The target is the mutator MutT protein from Alphaproteobacteria.

Target sequence: MTHENADPERDVDAPSPATALGVSVLCRQDQTVLLIRRGKAPFLGHWSLPGGRVEAGETPRIAAVRELREETGLHADLDPEPVEWVEVESPEHPGIPAQRFRIAVFLAIRTNGMLAAGDDAQDAAWVAIGDLDNRPMTPGTATRIRRLVADTTSGPGT

Starting binder sequence: SSVSEEELEDAFFDLMEAIAQLKDLYEEIKKSEGSPEAEKLKKEFKKNLKEVIKFFNKILESL

The two are predicted to dock like this:
């Protein structure tokens, strides 16, 4: 009971941080990756990785599986840990605590099912990695995908 | 009010994700500094930034 001051989650004198958690999923089949076409602003009609907000009571990994199924109809087995985190922190204002925004990016080990766009996605497709620049992509997404693919292709299984 | 708490939370999530994406594009511009690719990316950055500003104004009007 005396170690609570060492807990980094227990900065009790600051305003309670509001953390918005999101997920993205990188699914591969050979030299293609799974993308969805956004059905809402911002970047309406642009292509990005499947993903979305983590809901109350979910872990990020559970949210990733749910978002993938809702947007694409597919099921995926994911790596147990995110391959990376995307983080942005908003500044603190009087009466408004600083807010941290984090997206867990997961790699799919396996995907199964029949592709069908749904929920907030206008469209979903397996896109050749060489063709990423042939579509309006959300900013930075093509570069992130190419980097992640390069990093995972040189793993022990290759 | 015509905006639910859930709708506002979703809009905030979408805005923060868009900011992260703009940050990624900005880093690409810096890496390509001094090349014709940098000029193309700057045009894309300006276009995408205008879209984020428009979305931000939409959130503001909903409050």

Every structure here is modelled, and every statement about binding is a prediction drawn from those models, not a measurement.

The first variant changes the binder's Phe13 to Leu, Ala20 to Gly and Asn48 to Glu. On helix 1, Phe13 lies against the target's Gly22, Gly52, Arg53 and Phe101, while Ala20 grazes Val86 and Val88. On helix 2, Asn48 meets target Phe43 and Pro139. The predicted effect is strongly negative, and no reliable bound arrangement emerges. Losing an aromatic ring, loosening a helix with glycine and placing a charge beside nonpolar residues could each contribute.

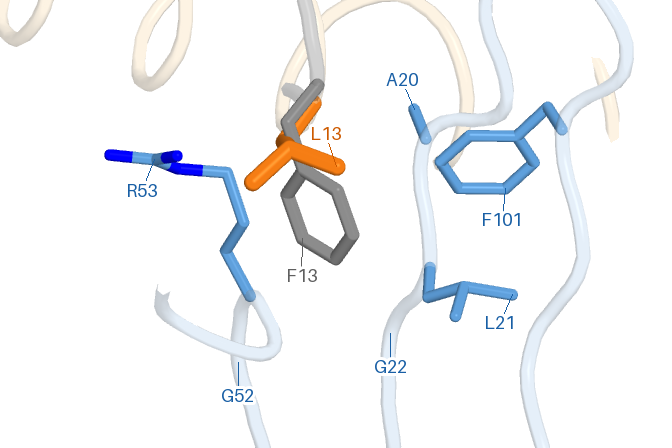
Phe13 to Leu, overlaid on the earlier pose near target Gly22, Arg53 and Phe101, with the old side chain gray, the new one orange and target residues blue. Each close-up shows one of several predicted models, with close polar atoms joined by dashes; the text follows the consensus of the predictions, so the two can differ.

Again from the starting binder, Glu9 to Gln alters a salt bridge partner of target Arg53, and Phe13 to Val replaces the ring beside it. This variant is predicted to bind more weakly. Gln9 touches Arg53 without pairing charges, and Val13 meets target Leu21, Arg53 and Ile103 as the binder shifts. Valine may be too short to fill the ring's place.

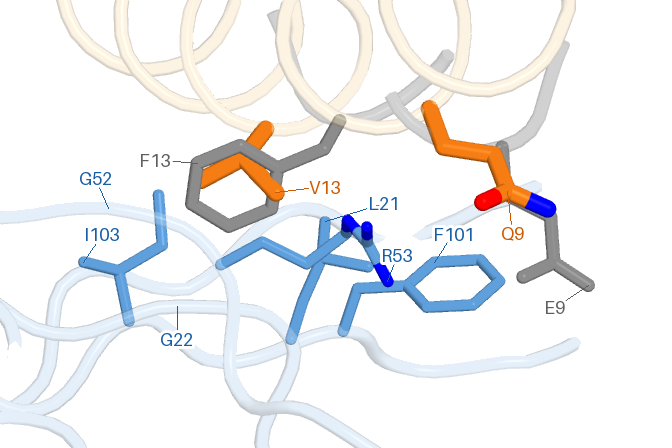
Phe13 to Val and Glu9 to Gln, with target Leu21, Arg53, Phe101 and Ile103.

Glu9 to Gln next comes with Met16 to Tyr and Leu22 to Trp. Glu9 pairs with target Arg53, Met16 rests on Val88 and Phe101, and Leu22 just reaches Pro139. The modelled interface deteriorates sharply, leaving the binder without a dependable placement. Crowding by the larger rings is plausible, but there are no contacts to confirm it.

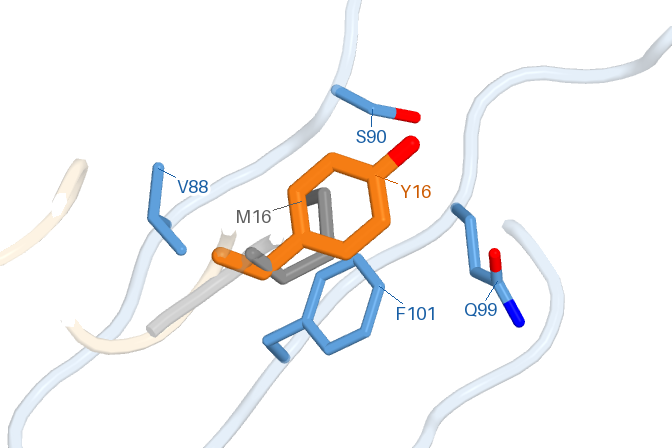
Met16 to Tyr beside target Val88, Ser90, Gln99 and Phe101.

Ala20 to Val and Leu22 to Trp enlarge two binder residues that only brush the target, the former at Val86 and Val88, the latter at Pro139. The variant is predicted to bind much more weakly and has no convincing pose. Trp22, shared with the previous variant, is a suspect, although branched valine also suits a helix less well than alanine.

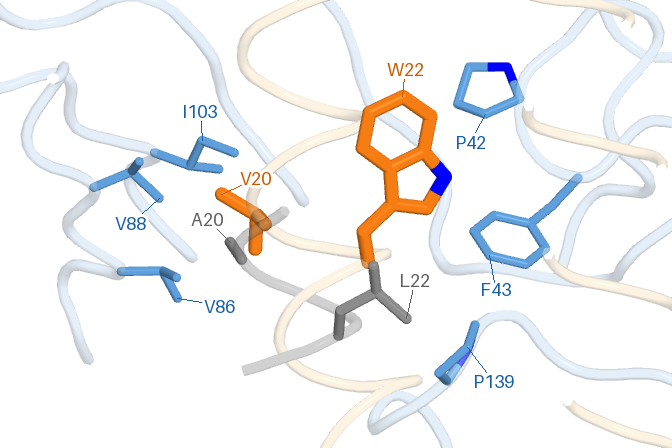
Ala20 to Val and Leu22 to Trp, with target Phe43, Val86, Val88 and Pro139.

Glu9 to Ala trims the binder acid that pairs with target Arg53, while Lys23 to Arg changes a residue in faint contact with target Glu87. The predicted effect is positive, and both swaps enter the working design. Ala9 hardly reaches Arg53, but Arg23 forms a hydrogen bond to the backbone of Glu87. Arginine's reach and multiple donors may explain the gain, though the swaps are not tested separately. The salt bridge from position 9 appears dispensable, perhaps because binder Asp10 also pairs with Arg53.

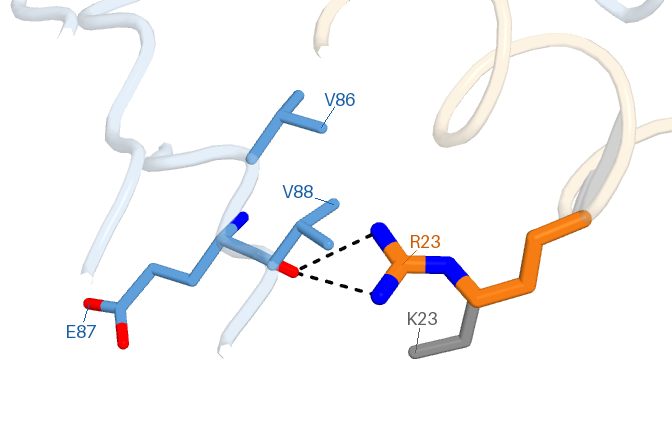
Lys23 to Arg beside target Val86, Glu87 and Val88.

The next variant combines Asp14 to Arg, Asn48 to Tyr and Phe55 to Glu. Asp14 forms a salt bridge with target Lys40, Asn48 touches Phe43 and Pro139, and Phe55 covers Ala41 and Pro42. The modelled interface deteriorates. Arg14 bonds to the backbone of target Gly51 but sits close to the positive Arg38. Tyr48 keeps only Pro139, and Glu55 bonds to the Phe43 backbone. The binder shifts, losing its hydrogen bond from Glu28 to target Thr143. Charge repulsion and this displacement probably outweigh the new bonds.

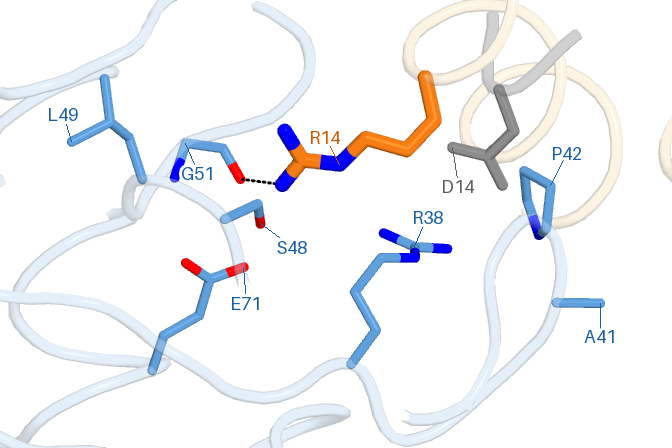
Asp14 to Arg among target Arg38, Pro42 and Gly51.

Ser32 to Ala, Lys47 to Phe and Asn48 to Phe follow. Of these binder residues, only Asn48 has steady partners, target Phe43 and Pro139. The variant is predicted to bind more tightly and becomes the working design. Phe47 lies against target His46, and Phe48 against Phe43, His46 and Pro139, while Ala32 makes no lasting contact. Binder Gln21 also gains a hydrogen bond to target Thr138. The paired rings likely suit this patch of aromatic and proline side chains, though their separate shares are unknown.

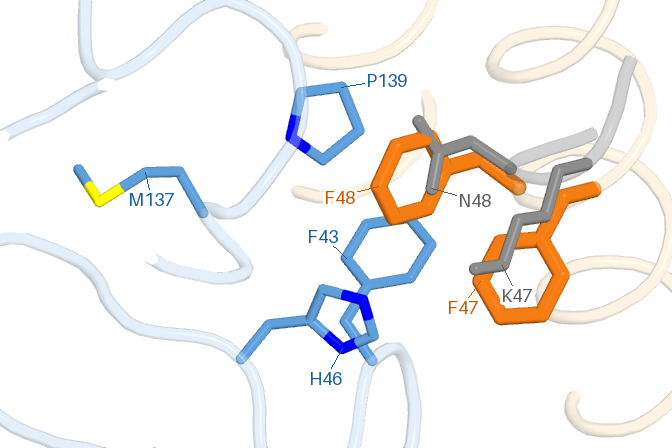
Asn48 to Phe and Lys47 to Phe, with target Phe43, His46 and Pro139.

Back on helix 1, Asp10 to Tyr is paired with Phe13 to Leu. Asp10 forms a salt bridge with target Arg53, and Phe13 now touches Leu21, Gly22 and Arg53. The predicted effect is strongly negative, with no trustworthy pose. Both swaps alter partners of Arg53, and with Glu9 already gone, the acid at position 10 may be hard to spare.

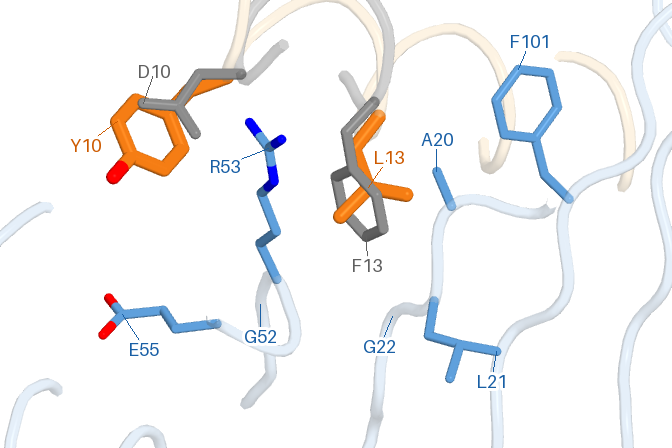
Phe13 to Leu and Asp10 to Tyr near target Leu21, Gly22, Arg53 and Phe101.

Asp10 to Trp, Asp14 to Leu and Glu51 to Val make three binder acids hydrophobic. The aspartates pair with target Arg53 and Lys40, and Glu51 leans on Phe43. The modelled interface deteriorates severely, and the binder cannot be placed with confidence. A likely reason is that nonpolar side chains cannot replace the charge pairing at this basic patch.

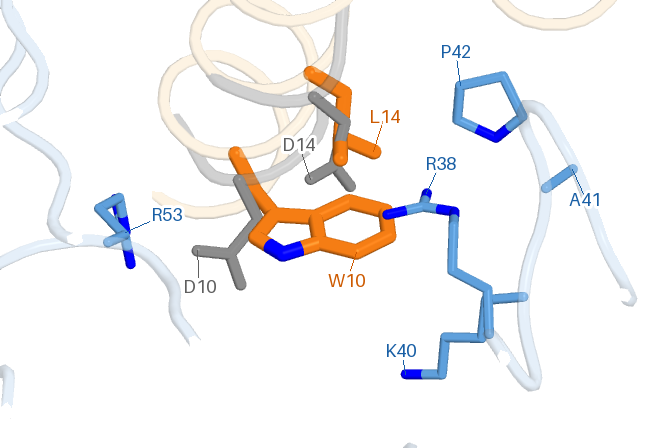
Asp14 to Leu and Asp10 to Trp, with target Arg38, Lys40 and Arg53.

Another variant makes the swaps Asp10 to Gln, Asp14 to Phe and Phe48 to Thr. These replace the same salt bridge partners, along with the ring that meets target Phe43, His46 and Pro139. It is predicted to bind far more weakly, again without a settled pose. The result fits a need for the acids, although losing Phe48 may add to the cost.

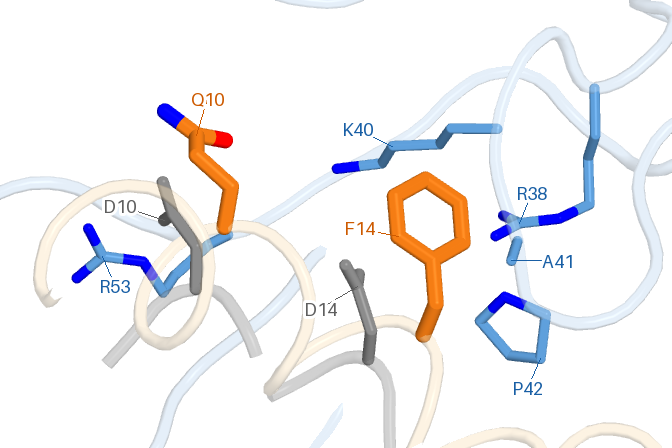
Asp14 to Phe and Asp10 to Gln, overlaid on the earlier pose near target Arg38, Lys40 and Arg53.

Met16 to Phe, Arg23 to Ile and Glu51 to Met are tried together. Met16 touches target Val88 and Phe101, Arg23 bonds to the Glu87 backbone, and Glu51 rests on Phe43. Here the predicted effect is negative. Phe16 retains only Phe101, and Ile23, whose side chain cannot donate a hydrogen bond, merely skims Val88. Met51 reaches target His46 as binder Phe47 loses it. The added hydrophobicity apparently does not repay the contacts given up.

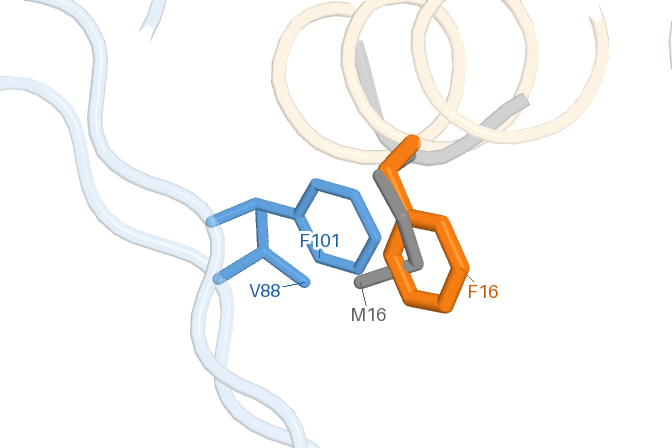
Met16 to Phe beside target Val88 and Phe101.

Asp14 to Thr, Ala18 to Ser and Glu28 to Pro are spread along helix 1. Asp14 pairs with target Lys40, Ala18 sits against Pro42 and Phe43, and Glu28 bonds to Thr143. The modelled interface deteriorates greatly. Thr14 finds a hydrogen bond to target Arg38, but Ser18 keeps only Phe43 and Pro28 has no steady partner. The binder moves, and its Gln21 loses its hold on target Thr138 and Pro139. Proline may distort the helix, compounding the loss of polar contacts.

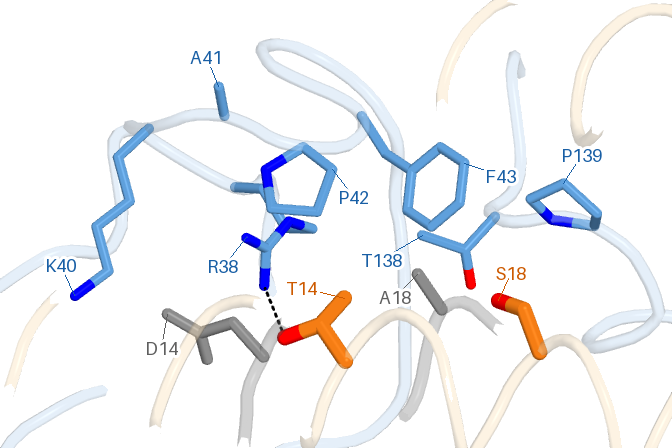
Asp14 to Thr and Ala18 to Ser, with target Arg38, Lys40, Pro42 and Phe43.

Phe13 to Trp and Phe47 to His exchange binder rings for other rings. Phe13 contacts target Leu21, Gly22 and Arg53, and Phe47 contacts His46. The variant is predicted to bind more weakly. Trp13 spreads further, onto the target's Ala20, Phe101 and Ile103, whereas His47 has no stable contact. Either the loss at position 47 dominates or tryptophan fits less well despite touching more.

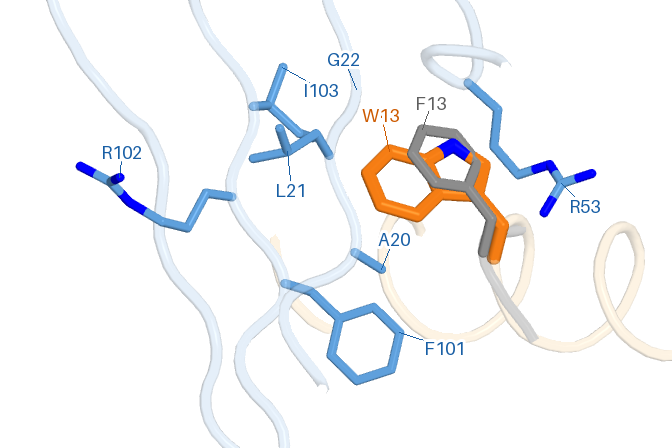
Phe13 to Trp among target Leu21, Gly22, Arg53, Phe101 and Ile103.

Phe56 to Tyr and Glu61 to Ala change two helix 2 residues that have no consistent contact with the target. The modelled interface improves, and the working design takes both swaps. Tyr56 now lies against target His93 and Ile96, while Ala61 stays out of contact. Tyrosine's slightly longer, polar-tipped side chain may help engage this loop, though an indirect benefit from helix-favoring alanine cannot be excluded.

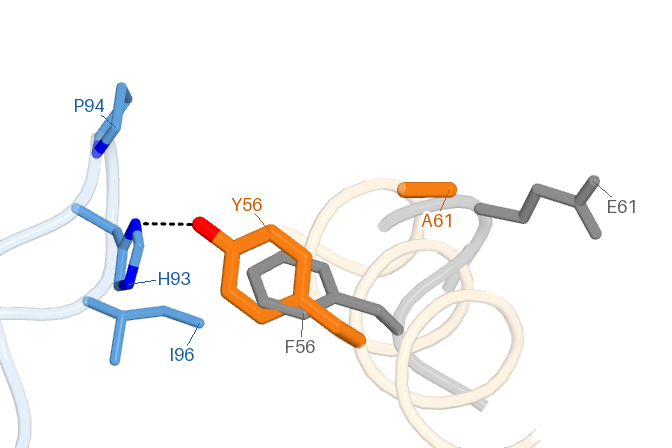
Phe56 to Tyr and Glu61 to Ala, with target His93, Pro94 and Ile96.

A further variant carries Ala11 to Lys, Ala20 to Met and Glu51 to Asp. In the binder, Ala11 has no steady partner, Ala20 grazes target Val86 and Val88, and Glu51 touches Phe43. The predicted effect is about neutral, so the working design stands. Met20 reaches target Val86, Val88, Phe101 and Ile103, Asp51 bonds to the Phe43 backbone, and Lys11 stays free. Binder Met16 loses Val88, so the methionines may be competing for the same surface.

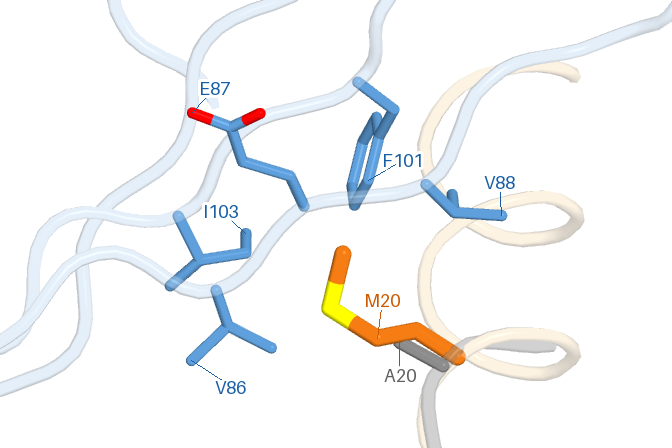
Ala20 to Met beside target Val86, Val88, Phe101 and Ile103.

Asp14 to Gln and Ala18 to Glu both face one target loop, where Asp14 pairs with Lys40 and Ala18 meets Pro42 and Phe43. This variant is predicted to bind much more weakly. Gln14 trades the salt bridge for a hydrogen bond to the backbone of target Ala41, and Glu18 keeps alanine's partners. The lost charge pair and a carboxylate pressed against nonpolar rings are both plausible causes.

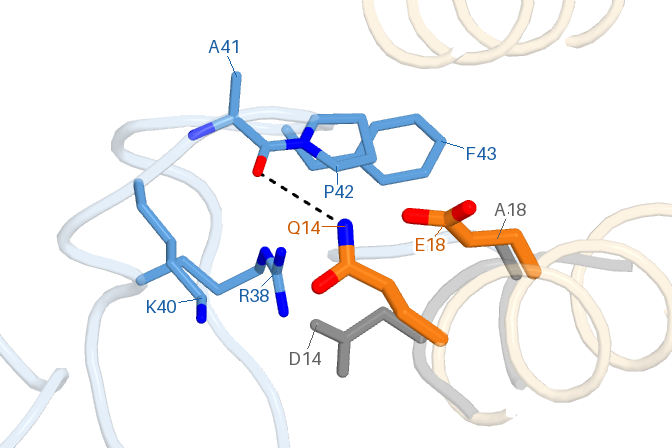
Asp14 to Gln and Ala18 to Glu, with target Lys40, Ala41, Pro42 and Phe43.

The best design overall carries Glu9 to Ala, Lys23 to Arg, Ser32 to Ala, Lys47 to Phe, Asn48 to Phe, Phe56 to Tyr and Glu61 to Ala. It is predicted to bind far more tightly than the starting binder, and its interface is modelled with confidence.

Final binder sequence: SSVSEEELADAFFDLMEAIAQLRDLYEEIKKAEGSPEAEKLKKEFKFFLKEVIKFYNKILASL

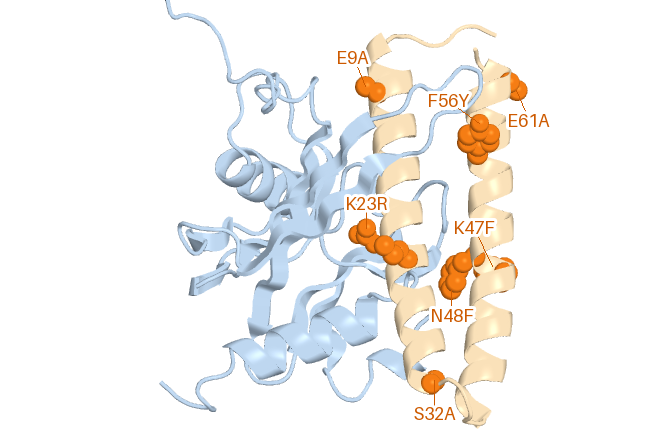
The whole final complex, with the target pale blue, the binder pale orange and side chains that differ from the start as orange spheres.

Against this target, the predictions favor acids at binder positions 10 and 14, facing target Arg53 and Lys40, with binder Glu6 also pairing with Arg53 in the final model. They favor phenylalanine at 13 against target Gly22, Gly52 and Phe101, flexible methionine at 16 against Val88, and small alanine at 18 beside Pro42 and Phe43. Further along helix 1 the contacts turn polar: binder Gln21, Arg23, Asp24 and Glu28 meet target Thr138, the Glu87 backbone, Arg144 and Thr143, respectively.

On helix 2, the predictions favor aromatic rings. Binder Phe47, Phe48 and Phe55 together cover target Ala41, Pro42, Phe43, His46 and Pro139, while Tyr56 reaches His93 and Ile96. The models disfavor variants that remove the acids at 10 or 14, replace Phe13, or introduce glutamate at 18, tryptophan at 22, or glycine or proline within helix 1. Because every swap is tested alongside others, these preferences are firmer for the combinations than for any single residue.